# Side-chain edits at a nanobody interface with a methyltransferase domain

A largely helical surface that mixes charged and nonpolar side chains poses a chemical problem: a binder must cover the nonpolar groups without burying charges that lack partners. Here the surface belongs to a Corynebacterium protein containing a methylated-DNA-[protein]-cysteine S-methyltransferase DNA binding domain, and the binder is a 123-residue nanobody. All structures and binding changes are computational predictions, not measurements.

Target sequence: MGTDCSQHVPLSDLTERVLADVDTIPSGAVTTYGDIARRVGCGARHVGSIMRRYGALTAWWRVVRADGTLAVADRAIEHWDRENIAHNGKRVDLSQCYYQP

Starting nanobody: QLQLQESGPGLVKPSETLSLTCTVSGGSSRTEEFYWSWIRQPPGKGLEWIGHIDHNGRTKYNPSLENRVTISVDTSKNQFSLKLSSVTAADTAVYYCARSFHNVYGELLILYRGQGTLVTVSS

Backbone model:
């Protein structure tokens, strides 16, 4: 069974900054892709691409869209419950847990 | 920064066992679901995954090689190793060790890869 052997590429400076920004989010708090983009100085679409590829290296369940949704919400539910992040199974209630650094 | 360095003999005789060690140094992991992997690239060909071992010692091997391959870990030395038995000229390749992880969509990606070491199988 062959595994996809992606070309080795060191993490870019931008990728490191995005992951480091997510590392600053405390348990029980969430941020948005747009807020990360503003904090690190890039486009929100680029943050989304980085989180898709490398988000598993950090607390990816703490990063949601502006409307509180997340493409992999079904995988986030256990994390949200553990951290007491209010949600309805598909959408985080940002009014209760929004990260204000 | 996490660093991976392959070591072992560069020349192995046919029918013998190829044995390589990967020494891991530096860096801390941000994920709990990672794998230590061996990959090779024969001259003029694409990359071929050999197998991996997780932090619990569970292994998974390329079915085409599984009869001849053993991957093990020595946590006291921060090393993991590859043994490939009964080698032939077809096993001549650059061998890489790597650290892999699953992204949030379940895709296995290489996070870090060593520089590689050429192993030639020849009389």
């Amino acid at each position: 069974m062959g595994t996809d052997c992606s070309q080795h590429v060191p993490l870019s400076d931008l990728t490191e900054r995005v992951l480091a920004d997510v590392d600053t989010i405390p348990s029980g708090a969430v941020t948005t892709y747009g807020d990360i983009a503003r904090r690190v100085g890039c486009g929100a679409r680029h943050v989304g691409s980085i989180m898709r590829r490398y988000g598993a290296l950090t607390a990816w369940w703490r990063v949601v869209r502006a409307d509180g949704t997340l493409a992999v919400a079904d995988r986030a539910i256990e994390h949200w419950d553990r951290e007491n992040i209010a949600h309805n199974g598909k959408r985080v209630d940002l009014s209760q847990c929004y990260y204000q650094p | 920064q996490l660093q991976l360095q392959e070591s072992g003999p560069g020349l192995v005789k046919p029918s013998e066992t190829l044995s390589l060690t990967c020494t891991v140094s530096g860096g801390s992991s941000r994920t709990e679901e990672f794998y230590w992997s061996w990959i090779r690239q024969p001259p003029g060909k694409g990359l071929e995954w050999i197998g991996h071992i997780d932090h619990n010692g569970r292994t998974k091997y390329n079915p085409s090689l599984e009869n001849r391959v053993t991957i093990s870990v020595d946590t006291s030395k921060n090393q993991f190793s590859l043994k490939l038995s009964s080698v032939t000229a077809a096993d001549t390749a650059v061998y890489y060790c790597a650290r892999s992880f699953h992204n949030v969509y379940g895709e296995l990606l290489i996070l870090y890869r060593g520089q590689g070491t050429l192993v030639t199988v020849s009389s």

Numbering runs sequentially along each chain and follows no antibody scheme. Each round edits the current lead, initially the starting nanobody, which meets the target through its CDR1 and CDR3 loops.

## Round 1: T31A/Y105R

The T31A/Y105R variant is predicted to bind less strongly than the current lead. Before the edits, T31 in CDR1 rests on target L57, and Y105 in CDR3 lies against target R52 and V72. The variant cannot be placed reliably. Arginine at 105 may be repelled by target R52, although shortening residue 31 could also contribute.

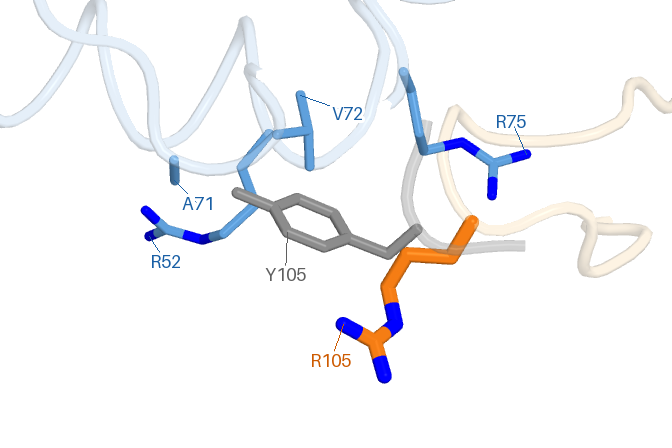
Y105R beside target R52, A71, V72 and R75, with the old side chain gray, the new one orange and target residues blue. Dashes in these pictures mark polar contacts in a single prediction; the discussion ignores those that don't recur across predictions.

## Round 2: R30L/N103S

Carrying R30L/N103S, the binder forms a predicted interaction that roughly matches that of the current lead, which is retained. R30 in CDR1 forms salt bridges with target E16 and D23 and touches L19 and L57, whereas leucine finds no stable partner. In CDR3, serine at 103 only grazes the target, as asparagine does. A new contact between binder F34 and target L57 may offset the lost bridges.

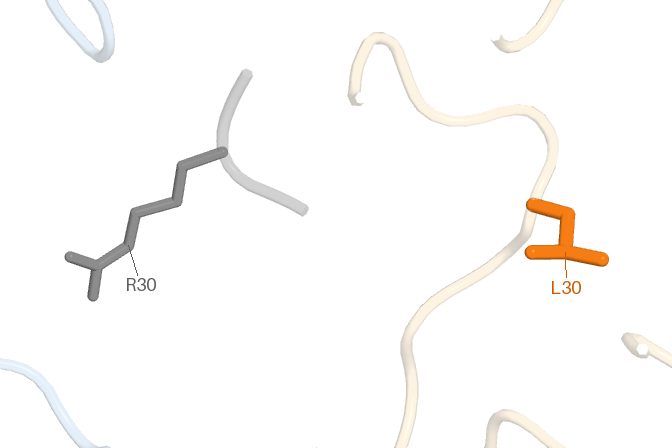
R30L, with the old binder laid onto the new pose and no target residue near enough to draw.

## Round 3: Y105D/L111D

Judged against the current lead, Y105D/L111D confers diminished predicted binding. The edits remove the ring lying on target R52 and V72 and a CDR3 leucine that contacts target L11, Y54 and L57. No dependable pose emerges. Exchanging this packing for short, charged groups is plausibly costly, but neither aspartate can be blamed individually.

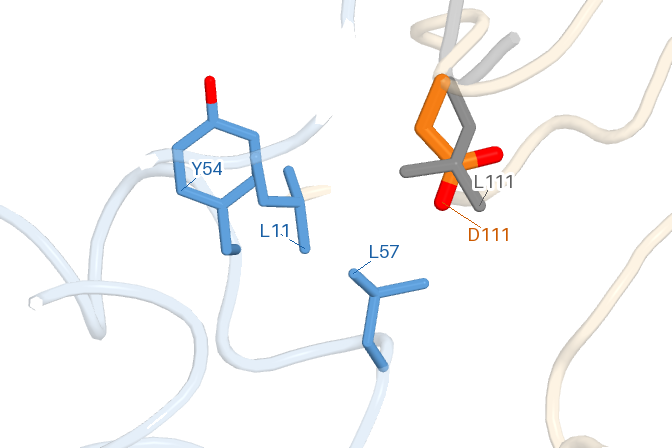
L111D beside target L11, Y54 and L57.

## Round 4: V104P

Introduced into the current lead, V104P is expected to loosen binding. V104 in CDR3 sits against target A56 and W60 and makes a backbone hydrogen bond to target R75. The variant's placement is uncertain, but proline restricts the backbone and lacks an amide hydrogen, so it may disrupt the loop geometry behind these contacts.

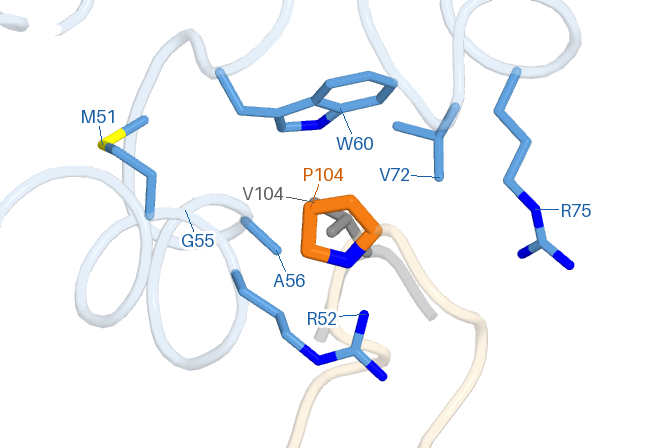
V104P among target M51, R52, G55, A56, W60, V72 and R75.

## Round 5: E33Y/L109I

In the prediction, the E33Y/L109I variant binds more strongly than the current lead, and both edits carry forward. E33 in CDR1 has no consistent partner, whereas tyrosine reaches target L57 and T58. Isoleucine at 109 in CDR3 gives up leucine's contact with target R53.

Around target L57, binder F34 gains contact, binder L111 loses it, and binder R30 trades packing for a hydrogen bond to the backbone. Binder Y105 adds a backbone hydrogen bond to target R75. Aromatic cover for the target leucine is a plausible source of the gain, though neither edit is tested alone.

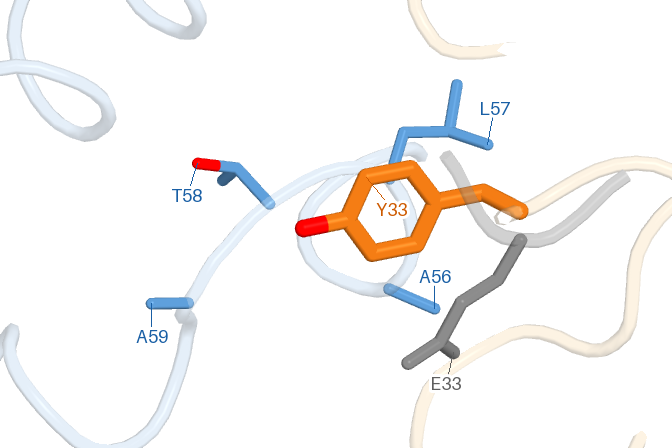
E33Y near target A56, L57, T58 and A59, with the old binder laid onto the new pose.

## Round 6: F34N/F101D/I110M

With F34N/F101D/I110M, the modelled interaction is far weaker than that of the current lead. F34 in CDR1 and F101 in CDR3 both cover target L57, and F101 also meets target Y54, while binder I110 makes no lasting contact. The variant has no reliable pose. Replacing both rings with small polar groups probably leaves this nonpolar patch poorly matched.

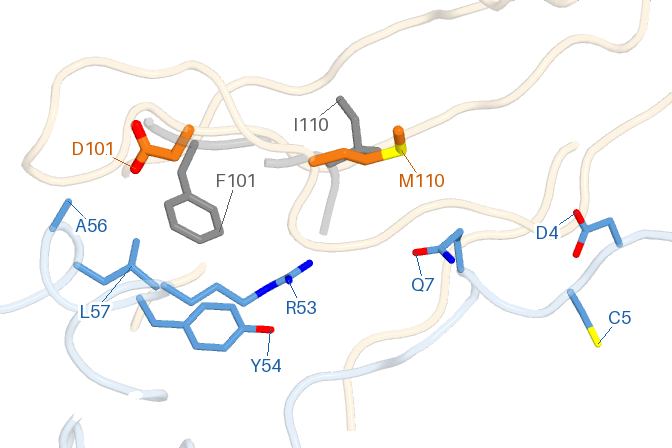
F101D and I110M with target residues including R53, Y54, A56 and L57.

## Round 7: R30N/Y33H/Y112R

Relative to the current lead, R30N/Y33H/Y112R reduces predicted binding. Asparagine at 30 loses arginine's contacts, including the salt bridge to target D23. Histidine at 33 stays on target L57 and hydrogen-bonds to the A56 backbone, but leaves T58. Y112 in CDR3 lies on target V9 and P10 and bonds to the L11 backbone, whereas arginine only brushes that segment. Any of these losses could matter.

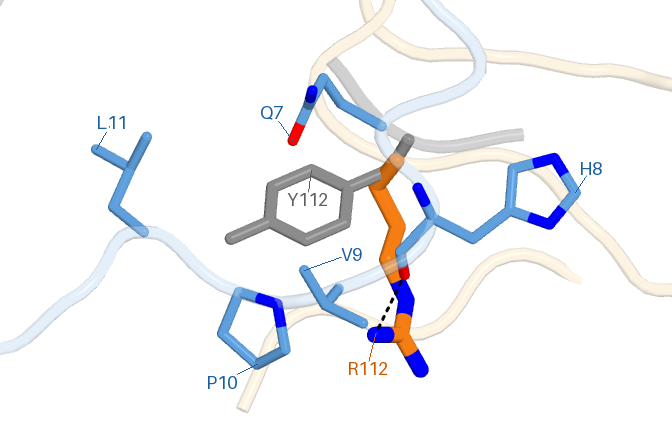
Y112R beside target Q7, H8, V9, P10 and L11.

## Round 8: F101T/N103D/L108I

Built into the current lead, F101T/N103D/L108I is predicted to loosen binding greatly. Of the original CDR3 residues, F101 presses on target Y54 and L57, N103 skims target R52, R53 and A56, and L108 has no regular partner. Lost nonpolar bulk at 101 is a reasonable explanation, but the edits are combined and the variant's pose is unresolved.

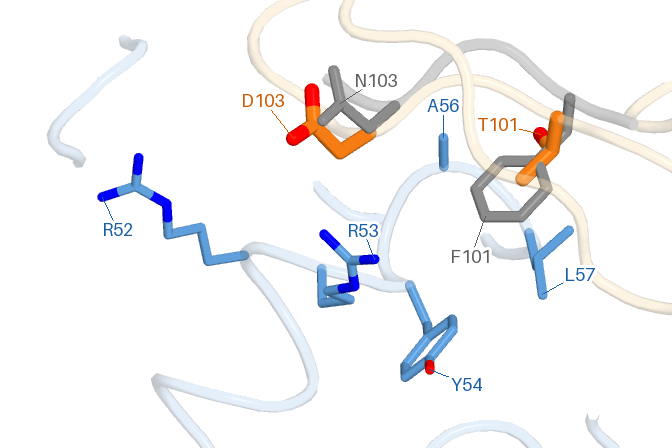
F101T and N103D near target R52, R53, Y54, A56 and L57.

## Round 9: R30H/H102I

The R30H/H102I variant is computed to bind less strongly than the current lead. Histidine at 30 loses the contacts with target L19, D23 and L57, while residue 102 in CDR3 scarcely reaches target A56 in either form. Shorter and mostly neutral, histidine probably cannot replace arginine's salt bridge. The backbone hydrogen bond from binder Y105 to target R75 also disappears.

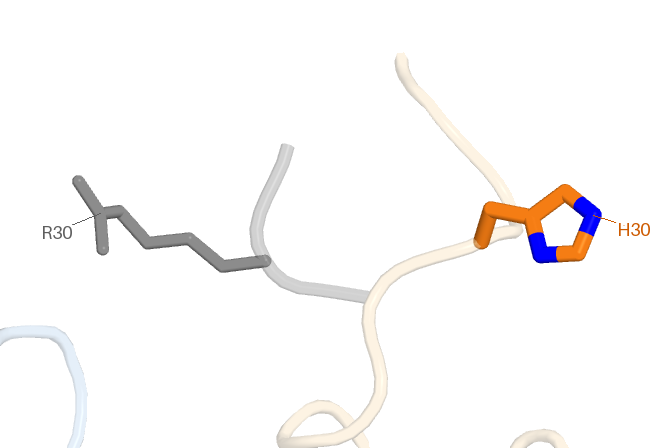
R30H, with the old binder laid onto the new pose and no target residue within drawing range.

## Round 10: Y105F/L108W/L111D

Carrying Y105F/L108W/L111D, the binder forms a stronger predicted interaction than the current lead and replaces it. Phenylalanine at 105 keeps the contacts with target R52, V72 and R75, suggesting that the hydroxyl is dispensable. Tryptophan at 108 has no settled contact. Residue 111 leaves target L11 and, as aspartate, touches and hydrogen-bonds to target Y54.

The pose shifts, and target E16 gains a hydrogen bond from binder S29 and a salt bridge from binder R30. These polar pairings may explain the gain. L111D, also present in round 3, is evidently acceptable in this setting.

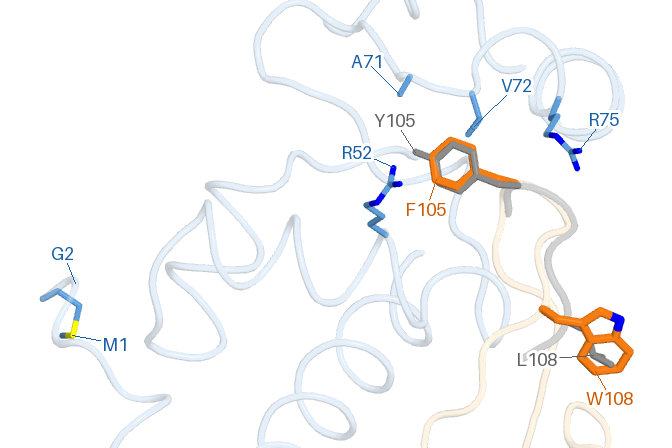
Y105F and L108W with target M1, G2, R52, A71, V72 and R75.

## Round 11: S29Y/F34L/D111I

S29Y/F34L/D111I confers essentially no change in predicted binding, so the current lead stays. Tyrosine at 29 keeps the hydrogen bond to target E16 and adds packing there and on target L11. Leucine at 34 still covers target L57. Isoleucine at 111 exchanges the bond to target Y54 for nonpolar contact with L11 and L57. The pose moves and binder R30 loses its bridge to target E16, so gains and losses may cancel.

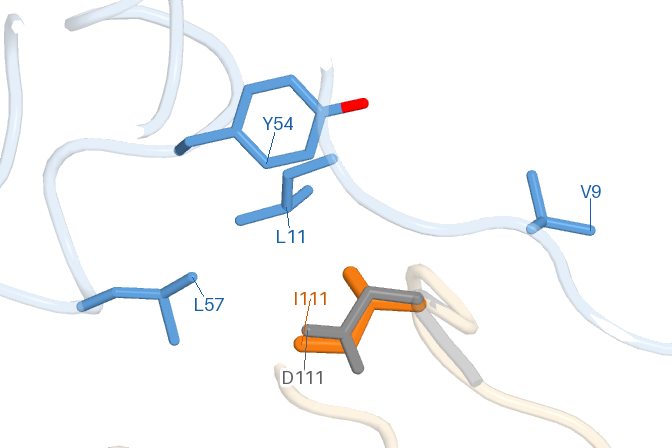
D111I near target V9, L11, Y54 and L57, with the old binder laid onto the new pose.

## Round 12: F101L

Placed in the current lead, F101L tightens predicted binding and carries forward. Phenylalanine touches target R53, Y54 and L57, whereas leucine keeps only Y54. However, binder N103 now rests on target R53, and binder V104 gains packing and a backbone-to-backbone hydrogen bond with target R52. The smaller, still nonpolar side chain may let CDR3 settle differently, outweighing losses that include the bond from binder F105 to target R75.

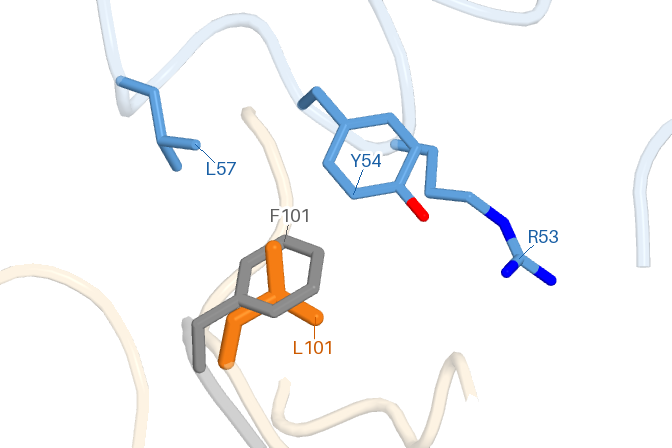
F101L beside target R53, Y54 and L57.

## Round 13: E32R/R58K/V104I

The E32R/R58K/V104I variant is predicted to bind far less strongly than the current lead. Binder positions 32 in CDR1 and 58 in CDR2 lack stable contacts before and after, and isoleucine at 104 keeps all of valine's. The hydrogen bond to target E16 merely passes from binder S29 to S28. The contacts do not explain this large drop.

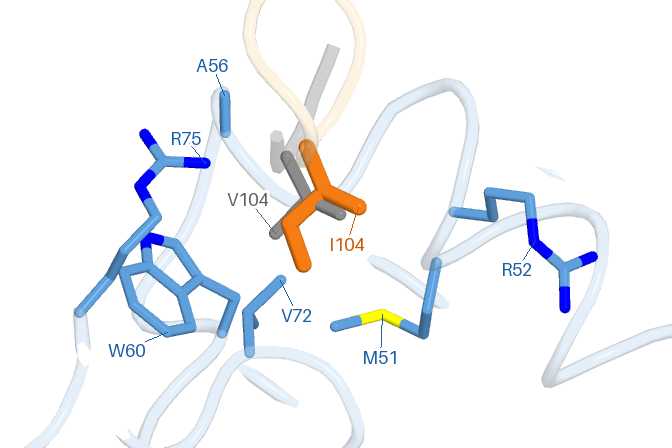
V104I among target M51, R52, A56, W60, V72 and R75.

## Round 14: I109W

With I109W, the computed interaction is weaker than that of the current lead. Isoleucine by now touches target R53. Tryptophan keeps that contact, bonds to the same residue's backbone and reaches target Y54. The added contacts do not account for the decline, though the bulky ring may be hard to accommodate.

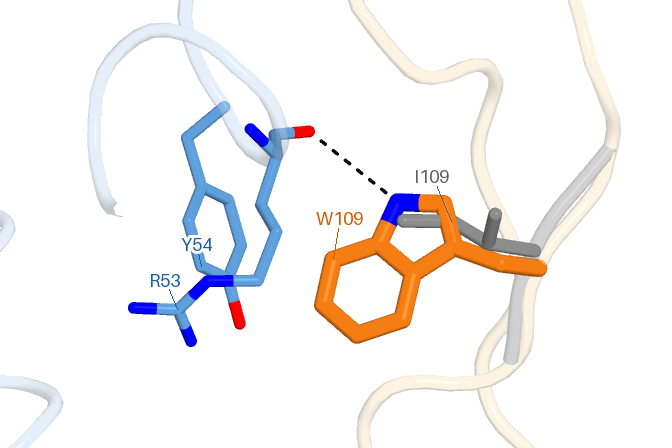
I109W beside target R53 and Y54.

## Round 15: N103Q/F105W/I109L

Judged against the current lead, N103Q/F105W/I109L confers greatly diminished predicted binding. Glutamine at 103 trades packing against target R53 for a hydrogen bond to the R52 backbone, while binder V104 loses its own bond and packing there. Tryptophan at 105 loses target A71, and leucine at 109 adds target Y54. The larger residues at 103 and 105 may displace the loop backbone.

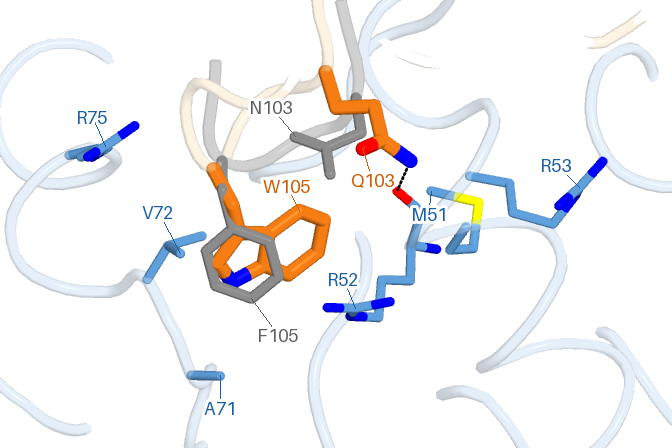
F105W and N103Q near target M51, R52, R53, A71, V72 and R75.

## Round 16: L101I/F105W/D111N

Introduced into the current lead, L101I/F105W/D111N is expected to loosen binding sharply. Isoleucine at 101 adds target L57, tryptophan at 105 keeps phenylalanine's partners, and asparagine at 111 leaves target Y54 to bond with the V9 backbone. The pose shifts, breaking the hydrogen bonds from binder S29 to target E16 and from binder V104 to target R52. Round 15 shares both the latter loss and F105W, which casts suspicion on tryptophan without isolating it.

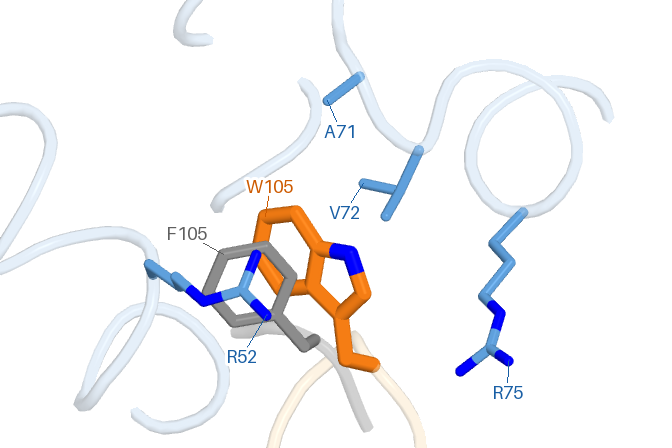
F105W near target R52, A71, V72 and R75, with the old binder laid onto the new pose.

## E33Y/F101L/Y105F/L108W/L109I/L111D

The best design overall is the round 12 variant, which has a confidently modelled interface and far stronger predicted binding than the start.

Final sequence: QLQLQESGPGLVKPSETLSLTCTVSGGSSRTEYFYWSWIRQPPGKGLEWIGHIDHNGRTKYNPSLENRVTISVDTSKNQFSLKLSSVTAADTAVYYCARSLHNVFGEWIIDYRGQGTLVTVSS

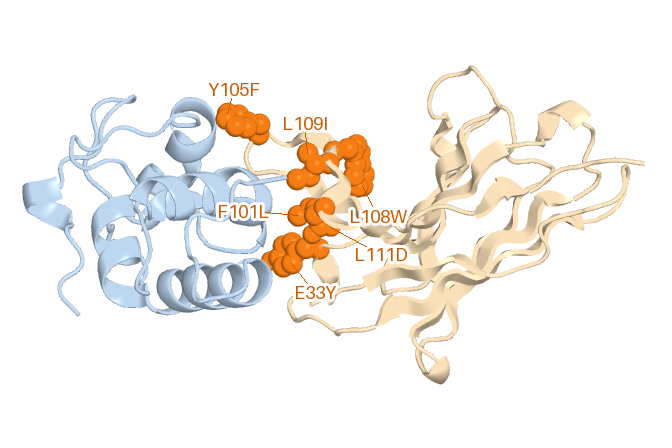
The final complex, with the target pale blue, the binder pale orange and side chains that differ from the start as orange spheres.

In CDR1, the predictions favor nonpolar cover for target L57, from tyrosine at 33 and phenylalanine or possibly leucine at 34. Beside it, a hydroxyl at 29 pairs with target E16, and arginine at 30 with target D23. Arginine appears useful rather than essential, since an early variant with leucine there holds level.

In CDR3, they favor leucine over phenylalanine at 101, against target Y54, and valine at 104, against target R52, W60 and V72, with its backbone bonded to R52 and R75. Phenylalanine at 105 covers target R52, A71 and V72, while asparagine at 103 and isoleucine at 109 meet target R53. Position 111 accepts either aspartate bonded to target Y54 or an aliphatic residue against target L11.

The clearest things to avoid are proline at 104 and tryptophan at 109, each tested alone. Combined edits also argue against small polar residues at 34 and 101, and against charge or tryptophan at 105. Overall, the predictions favor side chains sized to let the CDR3 backbone meet the target, even where larger ones would touch more of it.